# Fitting an antibody to the Orc1 BAH domain

How can a binder cover hydrophobic side chains while satisfying the charges and backbone groups between them? This site on the BAH domain of origin recognition complex subunit 1, from Candida albicans, poses that problem by mixing aromatic and aliphatic residues with glutamates and basic residues.

Target sequence: EEFKVGDTIEITQGKGPEDPTTEYGLITEIKFGNSEFIEVIVDWFIRSSEIVGMPNDFFADNELLLTPFRSEVKFIDFIRPINVLSESQFADVVIDESNSHSTFLVKRATDNEGNFSDIFD

Starting antibody Fv: VH: QVQLVQSGAEVKKPGASVKVSCKASGYSYKRYLIHWVRQAPGQGLEWMGYIEFQSGDTKYNEKFKGKATMTSDTSASTAYMELSSLRSDDTAVYYCARSLPSPPRGMDYWGQGTTVTVSS VL: DIVMTQSPSTLSASVGDRVTITCKASQSVYSKLAWYQQKPGKAPKLLISDAKFLESGVPSRFSGSGSGTEFTLTISSLQPDDFATYFCQQFYDYPQTFGQGTKLEIK

This is the structural model for those sequences.
């Protein structure tokens, strides 16, 4: 389906079929113009599993953090929308095999130095 | 604050080897790349390769295969680069620098550099 | 290897001037380009990543533009602290490569 500003999406970042790398992004701007491809500005998330130095259980299962990193990406690289939930929404969700690839909690942002800040509804 | 602190200057004779260290602190990220970049006197910057710190996976510029060996010691938070069979044209400042691997981006933190001088 | 060519090699300018430095890639690097500032005896400092996105703490007088094969770094009102050598760098393909540098000197 169509994408809009505010949507959260999984985007391929790999360099071919042997590189399955994907990342998650928040659409903040969509460029409509005479470009050969529709181009989109995203703010990147990072998986909590990529952060070290925190106590065990500091992060919830399926938690992402919003980063200050931004990129211009092409619509052709979009894989699928994801479901990003606030802390209150996530509290009643059971993560299982049917939704673990597409349902995530975001309650914090991080910066280049690993500092955290809360994201409130 | 993220810091990369490198070992001190080295003076070597041709044929010797040198091992430069790069100690990282202030990181909270698990996956990051440590790049090695050289700058010969009065010259520009030349990418030598990287090591993915936690896994030890490496990528070398073909020009430096056999010359440089990159390793990491996760318990010491330190990356190393060893240069073998030194020649006078290996004289340069060697930098370590960090990038996050995904999504790819520029090198946001740099060590202070280690001067290696090779002279007979 | 992707060759990055900067122009000019040396640029003389006065405080308050608007300056532009150009970087040209031998093939498309899309938006995978960074700009660095280097002062004598110091490590490079990342100014801009992904062609146009300023790093935290970089003054807003710096801006980047371009995609594909041609990129520019602009300083809108030159300050004394900006006299340095500037490098572009592609991180699209390996080996990663830098431009030869542009030395920005006081006139």
């Amino acid at each position: 389906e169509e994408f809009k500003v505010g949507d959260t999406i999984e985007i391929t970042q790999g360099k071919g079929p042997e590189d399955p790398t994907t990342e998650y992004g928040l659409i903040t701007e969509i460029k409509f113009g005479n470009s050969e491809f529709i181009e989109v500005i995203v703010d990147w998330f990072i998986r909590s599993s990529e952060i070290v130095g925190m106590p065990n259980d500091f992060f919830a299962d399926n938690e992402l953090l919003l980063t200050p990193f931004r990129s211009e990406v092409k619509f052709i690289d979009f894989i699928r929308p994801i479901n990003v939930l606030s802390e209150s929404q996530f509290a009643d969700v059971v993560i299982d095999e049917s939704n673990s690839h597409s349902t995530f909690l975001v309650k914090r942002a991080t910066d280049n130095e690993g500092n955290f800040s809360d994201i409130f509804d | 604050q993220v810091q990369l602190v490198q070992s001190g200057a080295e003076v070597k004779k041709p044929g010797a080897s040198v091992k430069v260290s790069c100690k990282a602190s202030g990181y909270s990220y698990k996956r990051y790349l440590i790049h090695w970049v050289r700058q010969a006197p009065g010259q520009g910057l030349e990418w030598m390769g990287y090591i993915e710190f936690q896994s030890g996976d490496t990528k070398y510029n073909e020009k430096f295969k056999g010359k440089a060996t990159m390793t990491s010691d996760t318990s010491a938070s330190t990356a190393y680069m060893e240069l073998s069979s030194l020649r006078s044209d290996d004289t340069a400042v060697y930098y370590c620098a960090r990038s996050l691997p995904s999504p790819p981006r520029g090198m946001d933190y740099w060590g202070q550099g280690t001067t290696v001088t090779v002279s007979s | 290897d992707i060759v990055m060519t900067q122009s000019p090699s040396t640029l003389s300018a006065s405080v308050g001037d608007r300056v532009t430095i150009t970087c040209k890639a031998s093939q498309s690097v899309y938006s995978k380009l960074a700009w660095y500032q280097q002062k004598p005896g110091k490590a490079p400092k990342l100014l801009i990543s992904d062609a146009k996105f300023l790093e935290s703490g970089v003054p807003s007088r710096f801006s980047g533009s371009g995609s594909g094969t041609e990129f520019t770094l602009t300083i809108s009102s030159l300050q004394p602290d900006d006299f340095a050598t500037y490098f572009c760098q592609q991180f699209y393909d390996y080996p990663q490569t830098f431009g030869q540098g542009t030395k920005l000197e006081i006139k």

All structures and outcomes here are computed, so every verdict on binding is a prediction rather than a measurement. HC and LC mark the antibody's heavy and light chains, each numbered sequentially, and unprefixed residues belong to the target. Each mutant is built from and compared with the reference, the best design so far.

## 1. HC R105->P

HC R105, in CDR-H3, rests against F69. With proline, predicted binding is unchanged, and the starting design remains the reference. Proline also meets F69, suggesting that this contact needs nonpolar surface more than charge.

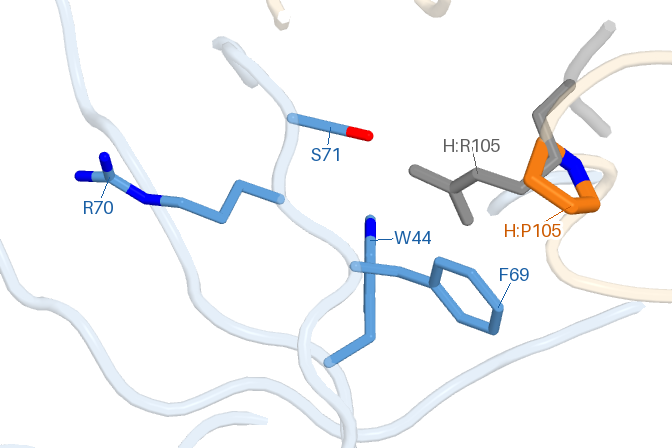
HC R105->P beside W44, F69, R70 and S71, with the old side chain gray, the new one orange and target residues blue. Throughout, dashed lines are the polar contacts of just the one model drawn; only those that persist from model to model count as bonds in the text.

## 2. HC S28->E

HC S28, in CDR-H1, only grazes V52, E113 and G114. The predicted effect of glutamate is strongly negative, so serine stays. No reliable binding geometry emerges. Repulsion from E113 or crowding is plausible, but neither can be confirmed.

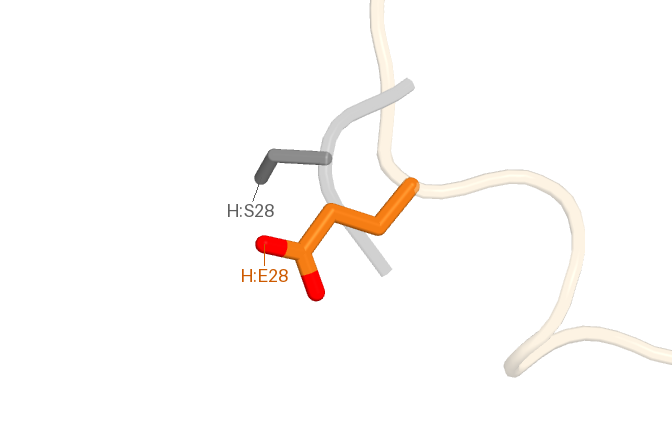
HC S28->E, with the old binder superimposed on the new pose.

## 3. HC Y29->Q

HC Y29, in CDR-H1, lies against I51 and hydrogen-bonds to the D111 backbone. The glutamine mutant underperforms in silico and is dropped. The new residue touches G114 and pairs its backbone with that of V52, but the antibody shifts, losing LC packing against I41 and S71. Those distant losses may outweigh the local gains.

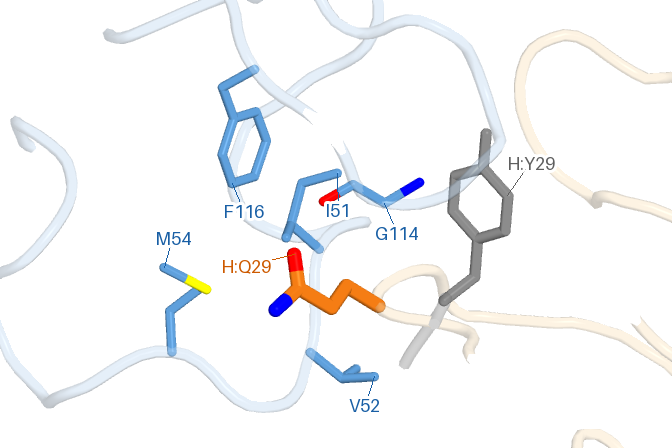
HC Y29->Q near I51, V52 and G114, with the old binder overlaid on the new pose.

## 4. HC Y29->A

Alanine removes the ring that meets I51. Predicted affinity holds steady, and the reference stands. A backbone hydrogen bond forms with V52, while neighboring HC K30 reaches T110 and takes over bonding to the D111 backbone. These contacts apparently compensate for the missing tyrosine.

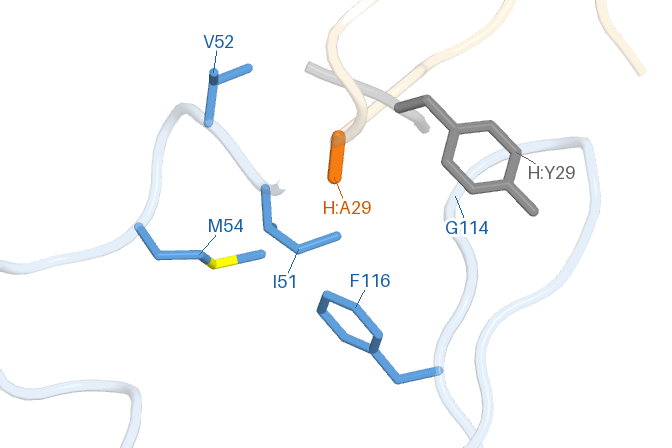
HC Y29->A near I51, V52 and G114, with the old binder overlaid on the new pose.

## 5. HC Y109->N, LC K32->T and LC K52->H

HC Y109 (CDR-H3) brushes N112 and E113, and LC K32 (CDR-L1) brushes Q13. LC K52 (CDR-L2) forms a salt bridge with E72 near the target's like-charged K31. Predicted binding is reduced, and none of the changes is kept. The complex cannot be modelled with confidence. Losing the salt bridge could matter, but no single change can be blamed.

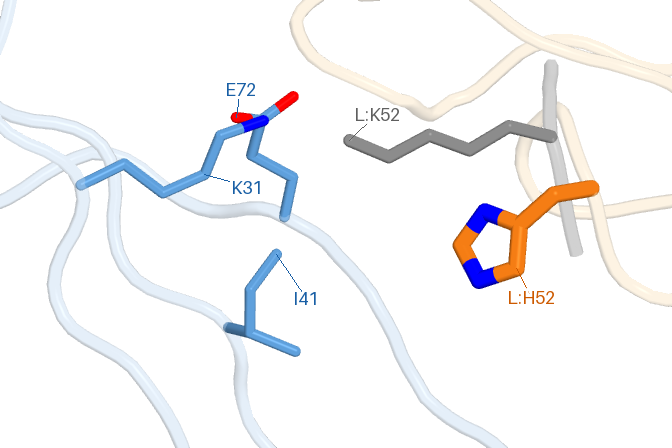
LC K52->H beside the target's K31, I41 and E72.

## 6. HC Y29->N

Asparagine replaces the tyrosine that contacts I51 and D111. The modelled interface improves, making this the reference. HC N29 lies against I51 and G114, pairs backbones with V52 and hydrogen-bonds to the G114 backbone. HC K30 also engages I51, T110 and D111. One methylene shorter than glutamine, asparagine may fit without displacing the antibody while offering contacts that alanine cannot.

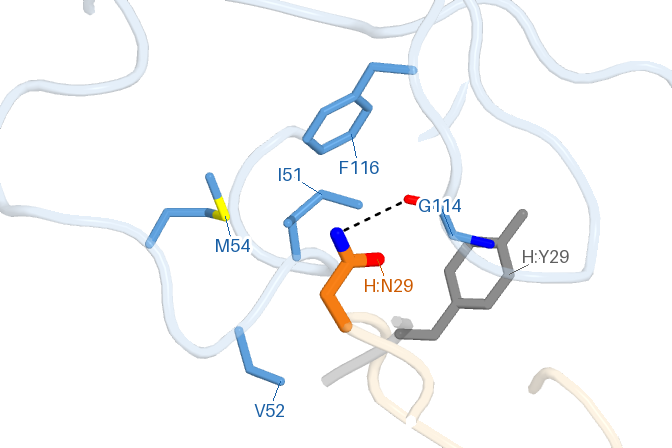
HC Y29->N near I51, V52 and G114, with the old binder overlaid on the new pose.

## 7. LC K52->R

LC K52 pairs with E72 close to the target's K31. With arginine, predicted affinity decreases, so lysine stays. The salt bridge survives, but the larger cation now approaches R70 as well as K31, probably adding repulsion. HC N29 also loses its hydrogen bond to G114.

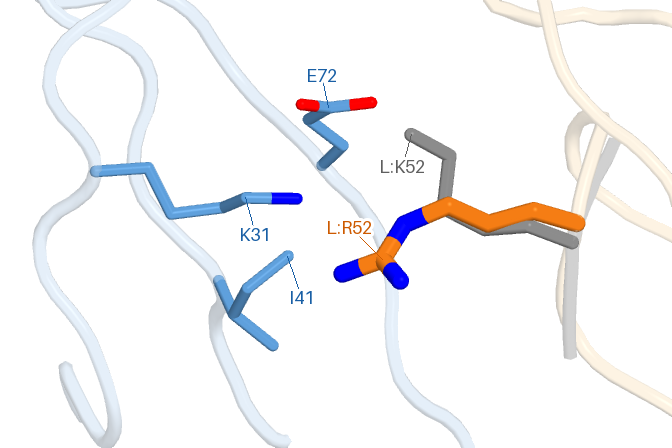
LC K52->R beside the target's K31, I41 and E72.

## 8. HC K30->I

HC K30, in CDR-H1, touches I51 and T110 and hydrogen-bonds to the D111 backbone. Predicted affinity increases greatly, and this mutant becomes the reference. Isoleucine nestles against I51 and E113, while HC V2 and HC N29 gain backbone hydrogen bonds to E113.

A compact hydrophobic side chain probably suits this spot because it covers I51 without the cost of desolvating a charge. The gain comes despite losing the HC N29 hydrogen bond to G114 and a salt bridge between LC D93 and K15.

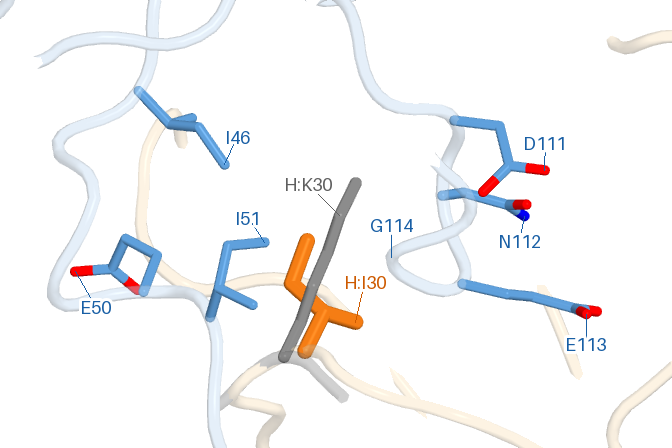
HC K30->I among I46, I51, D111, E113 and G114.

## 9. HC Q54->E, HC D57->E and HC D108->S

In CDR-H2, HC Q54 touches V52, while HC D57 has no lasting partner on the target. HC D108, in CDR-H3, hydrogen-bonds to N112. The combined predicted effect is neutral, leaving the reference in place. Neither glutamate engages the target consistently, and serine preserves the N112 bond. HC R31 loses its salt bridge to E50 but bonds to the S49 backbone, so gains and losses may cancel.

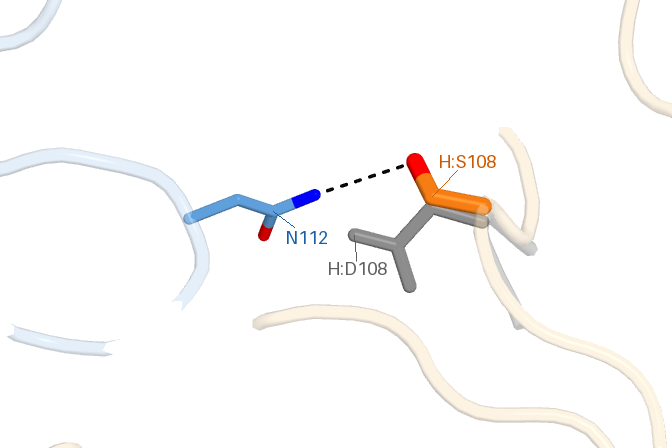
HC D108->S beside N112.

## 10. LC K32->T

LC K32 makes only glancing contact with Q13. Threonine leaves predicted binding unchanged and is not adopted. It settles against G14, in an apparently tolerant position. This hints that the other changes account for mutant 5's decline, although the reference now differs.

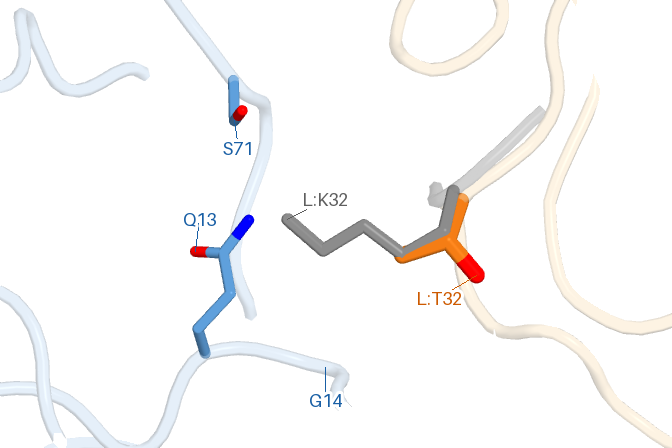
LC K32->T near Q13, G14 and S71.

## 11. HC L100->S

HC L100, in CDR-H3, presses against F69 and N112. The modelled interface deteriorates sharply, and leucine is retained. Serine makes no persistent contact, and the backbone bonds from HC V2 and HC N29 to E113 disappear. Leucine likely both covers the F69 ring and steadies the surrounding interface, tasks for which serine is too small and polar.

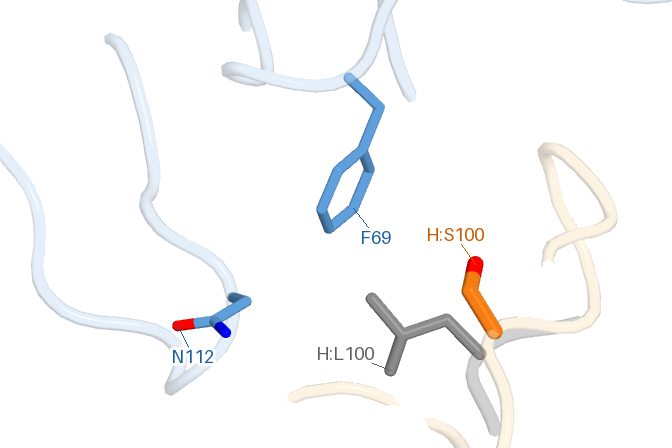
HC L100->S beside F69 and N112.

## 12. HC R31->Y

HC R31, in CDR-H1, holds E50 through packing, a backbone hydrogen bond and a salt bridge. Tyrosine has a negative predicted effect and is discarded. It keeps the backbone bond and touches V52, but cannot balance the charge of E50, which probably contributes to the decline. HC S102 also loses its hydrogen bond to E23.

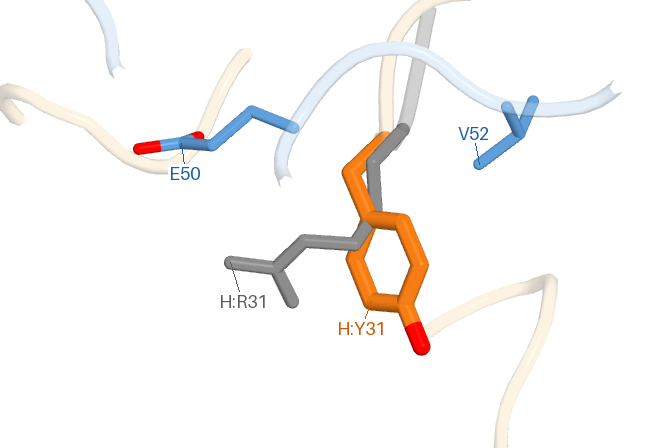
HC R31->Y beside E50 and V52.

## 13. HC Y109->L

In the current reference, HC Y109 hydrogen-bonds to N112 and E113. Leucine slightly underperforms in silico, so tyrosine remains. Lacking a hydroxyl, the new side chain loses both bonds and finds no stable partner. New E113 contacts from HC Q1 and HC S28 may soften the loss.

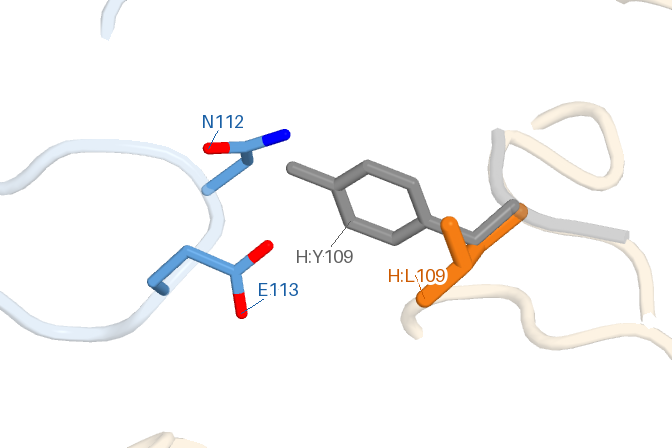
HC Y109->L beside N112 and E113.

## 14. HC N29->W

HC N29 now touches G114 and pairs its backbone with those of V52 and E113. With tryptophan, predicted binding is greatly reduced, and the reference holds. The indole meets I51, M54 and G114, and the V52 bond persists. However, HC I30 leaves I51 and E113, and HC R31 loses its salt bridge. The bulky ring seems to gain contacts at its neighbors' expense.

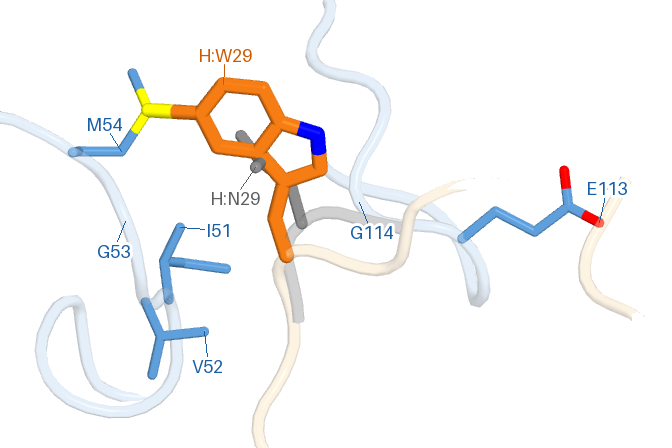
HC N29->W among I51, V52, M54, E113 and G114.

## 15. HC Q54->E, HC D108->S and LC Y30->S

HC Q54 contacts V52, HC D108 hydrogen-bonds to N112, and LC Y30 (CDR-L1) skims D77. Predicted binding is slightly improved, and all three changes are kept. HC S108 maintains the N112 bond, while the other two new residues have no regular target contact. Elsewhere, LC K52 gains a salt bridge to E39 and HC I30 reaches G114, though HC L100 and HC Y109 lose contacts with N112. These exchanges do not clearly explain the small gain, and no change can be credited alone.

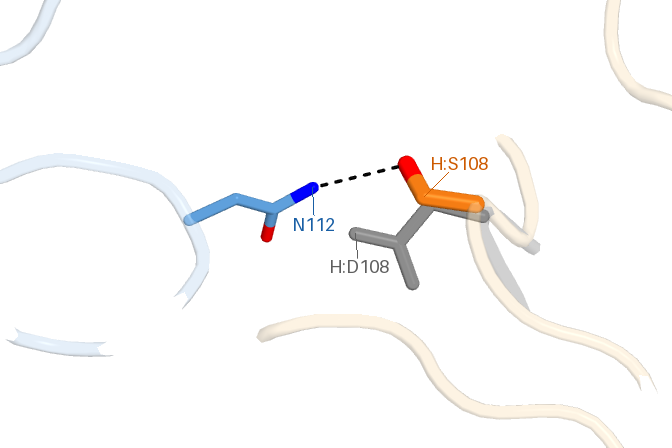
HC D108->S next to N112.

## What this target wants from a binder

Mutant 15 is the best design overall and far outperforms the start in silico. It carries HC Y29->N, HC K30->I, HC Q54->E, HC D108->S and LC Y30->S, and its interface is confidently predicted.

Final sequence: VH: QVQLVQSGAEVKKPGASVKVSCKASGYSNIRYLIHWVRQAPGQGLEWMGYIEFESGDTKYNEKFKGKATMTSDTSASTAYMELSSLRSDDTAVYYCARSLPSPPRGMSYWGQGTTVTVSS VL: DIVMTQSPSTLSASVGDRVTITCKASQSVSSKLAWYQQKPGKAPKLLISDAKFLESGVPSRFSGSGSGTEFTLTISSLQPDDFATYFCQQFYDYPQTFGQGTKLEIK

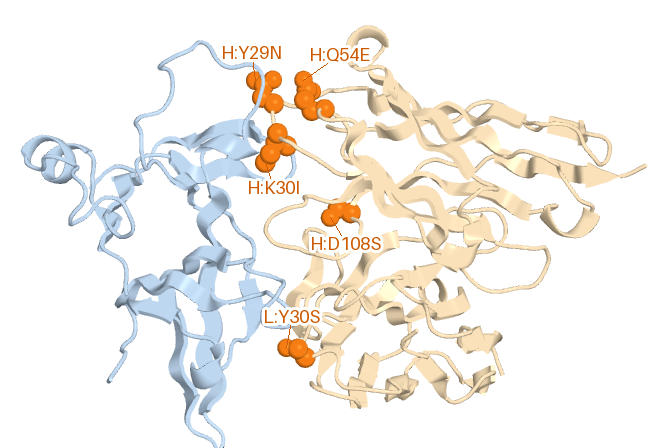
The final complex, with the target pale blue, the binder pale orange and side chains that differ from the start as orange spheres.

In CDR-H1, the predictions favor asparagine at HC 29, with its backbone paired to V52, hydrophobic isoleucine at HC 30 against I51, and positively charged arginine at HC 31 opposite E50. In CDR-H3, they favor leucine at HC 100 on F69 and, more mildly, a hydrogen-bonding tyrosine at HC 109 near E113. HC 105 tolerates proline, and either aspartate or serine at HC 108 reaches N112.

On the light chain, they favor lysine at LC 52, pairing with E39 and E72. The final model also places LC F53 against I41, R70 and S71, and HC P103 against W44 and F69, although neither position is tested.

The predictions argue against glutamate at HC 28, glutamine or tryptophan at HC 29, tyrosine at HC 31, serine at HC 100 and arginine at LC 52. Overall, they favor side chains that suit their own patch of the target while leaving their neighbors well placed.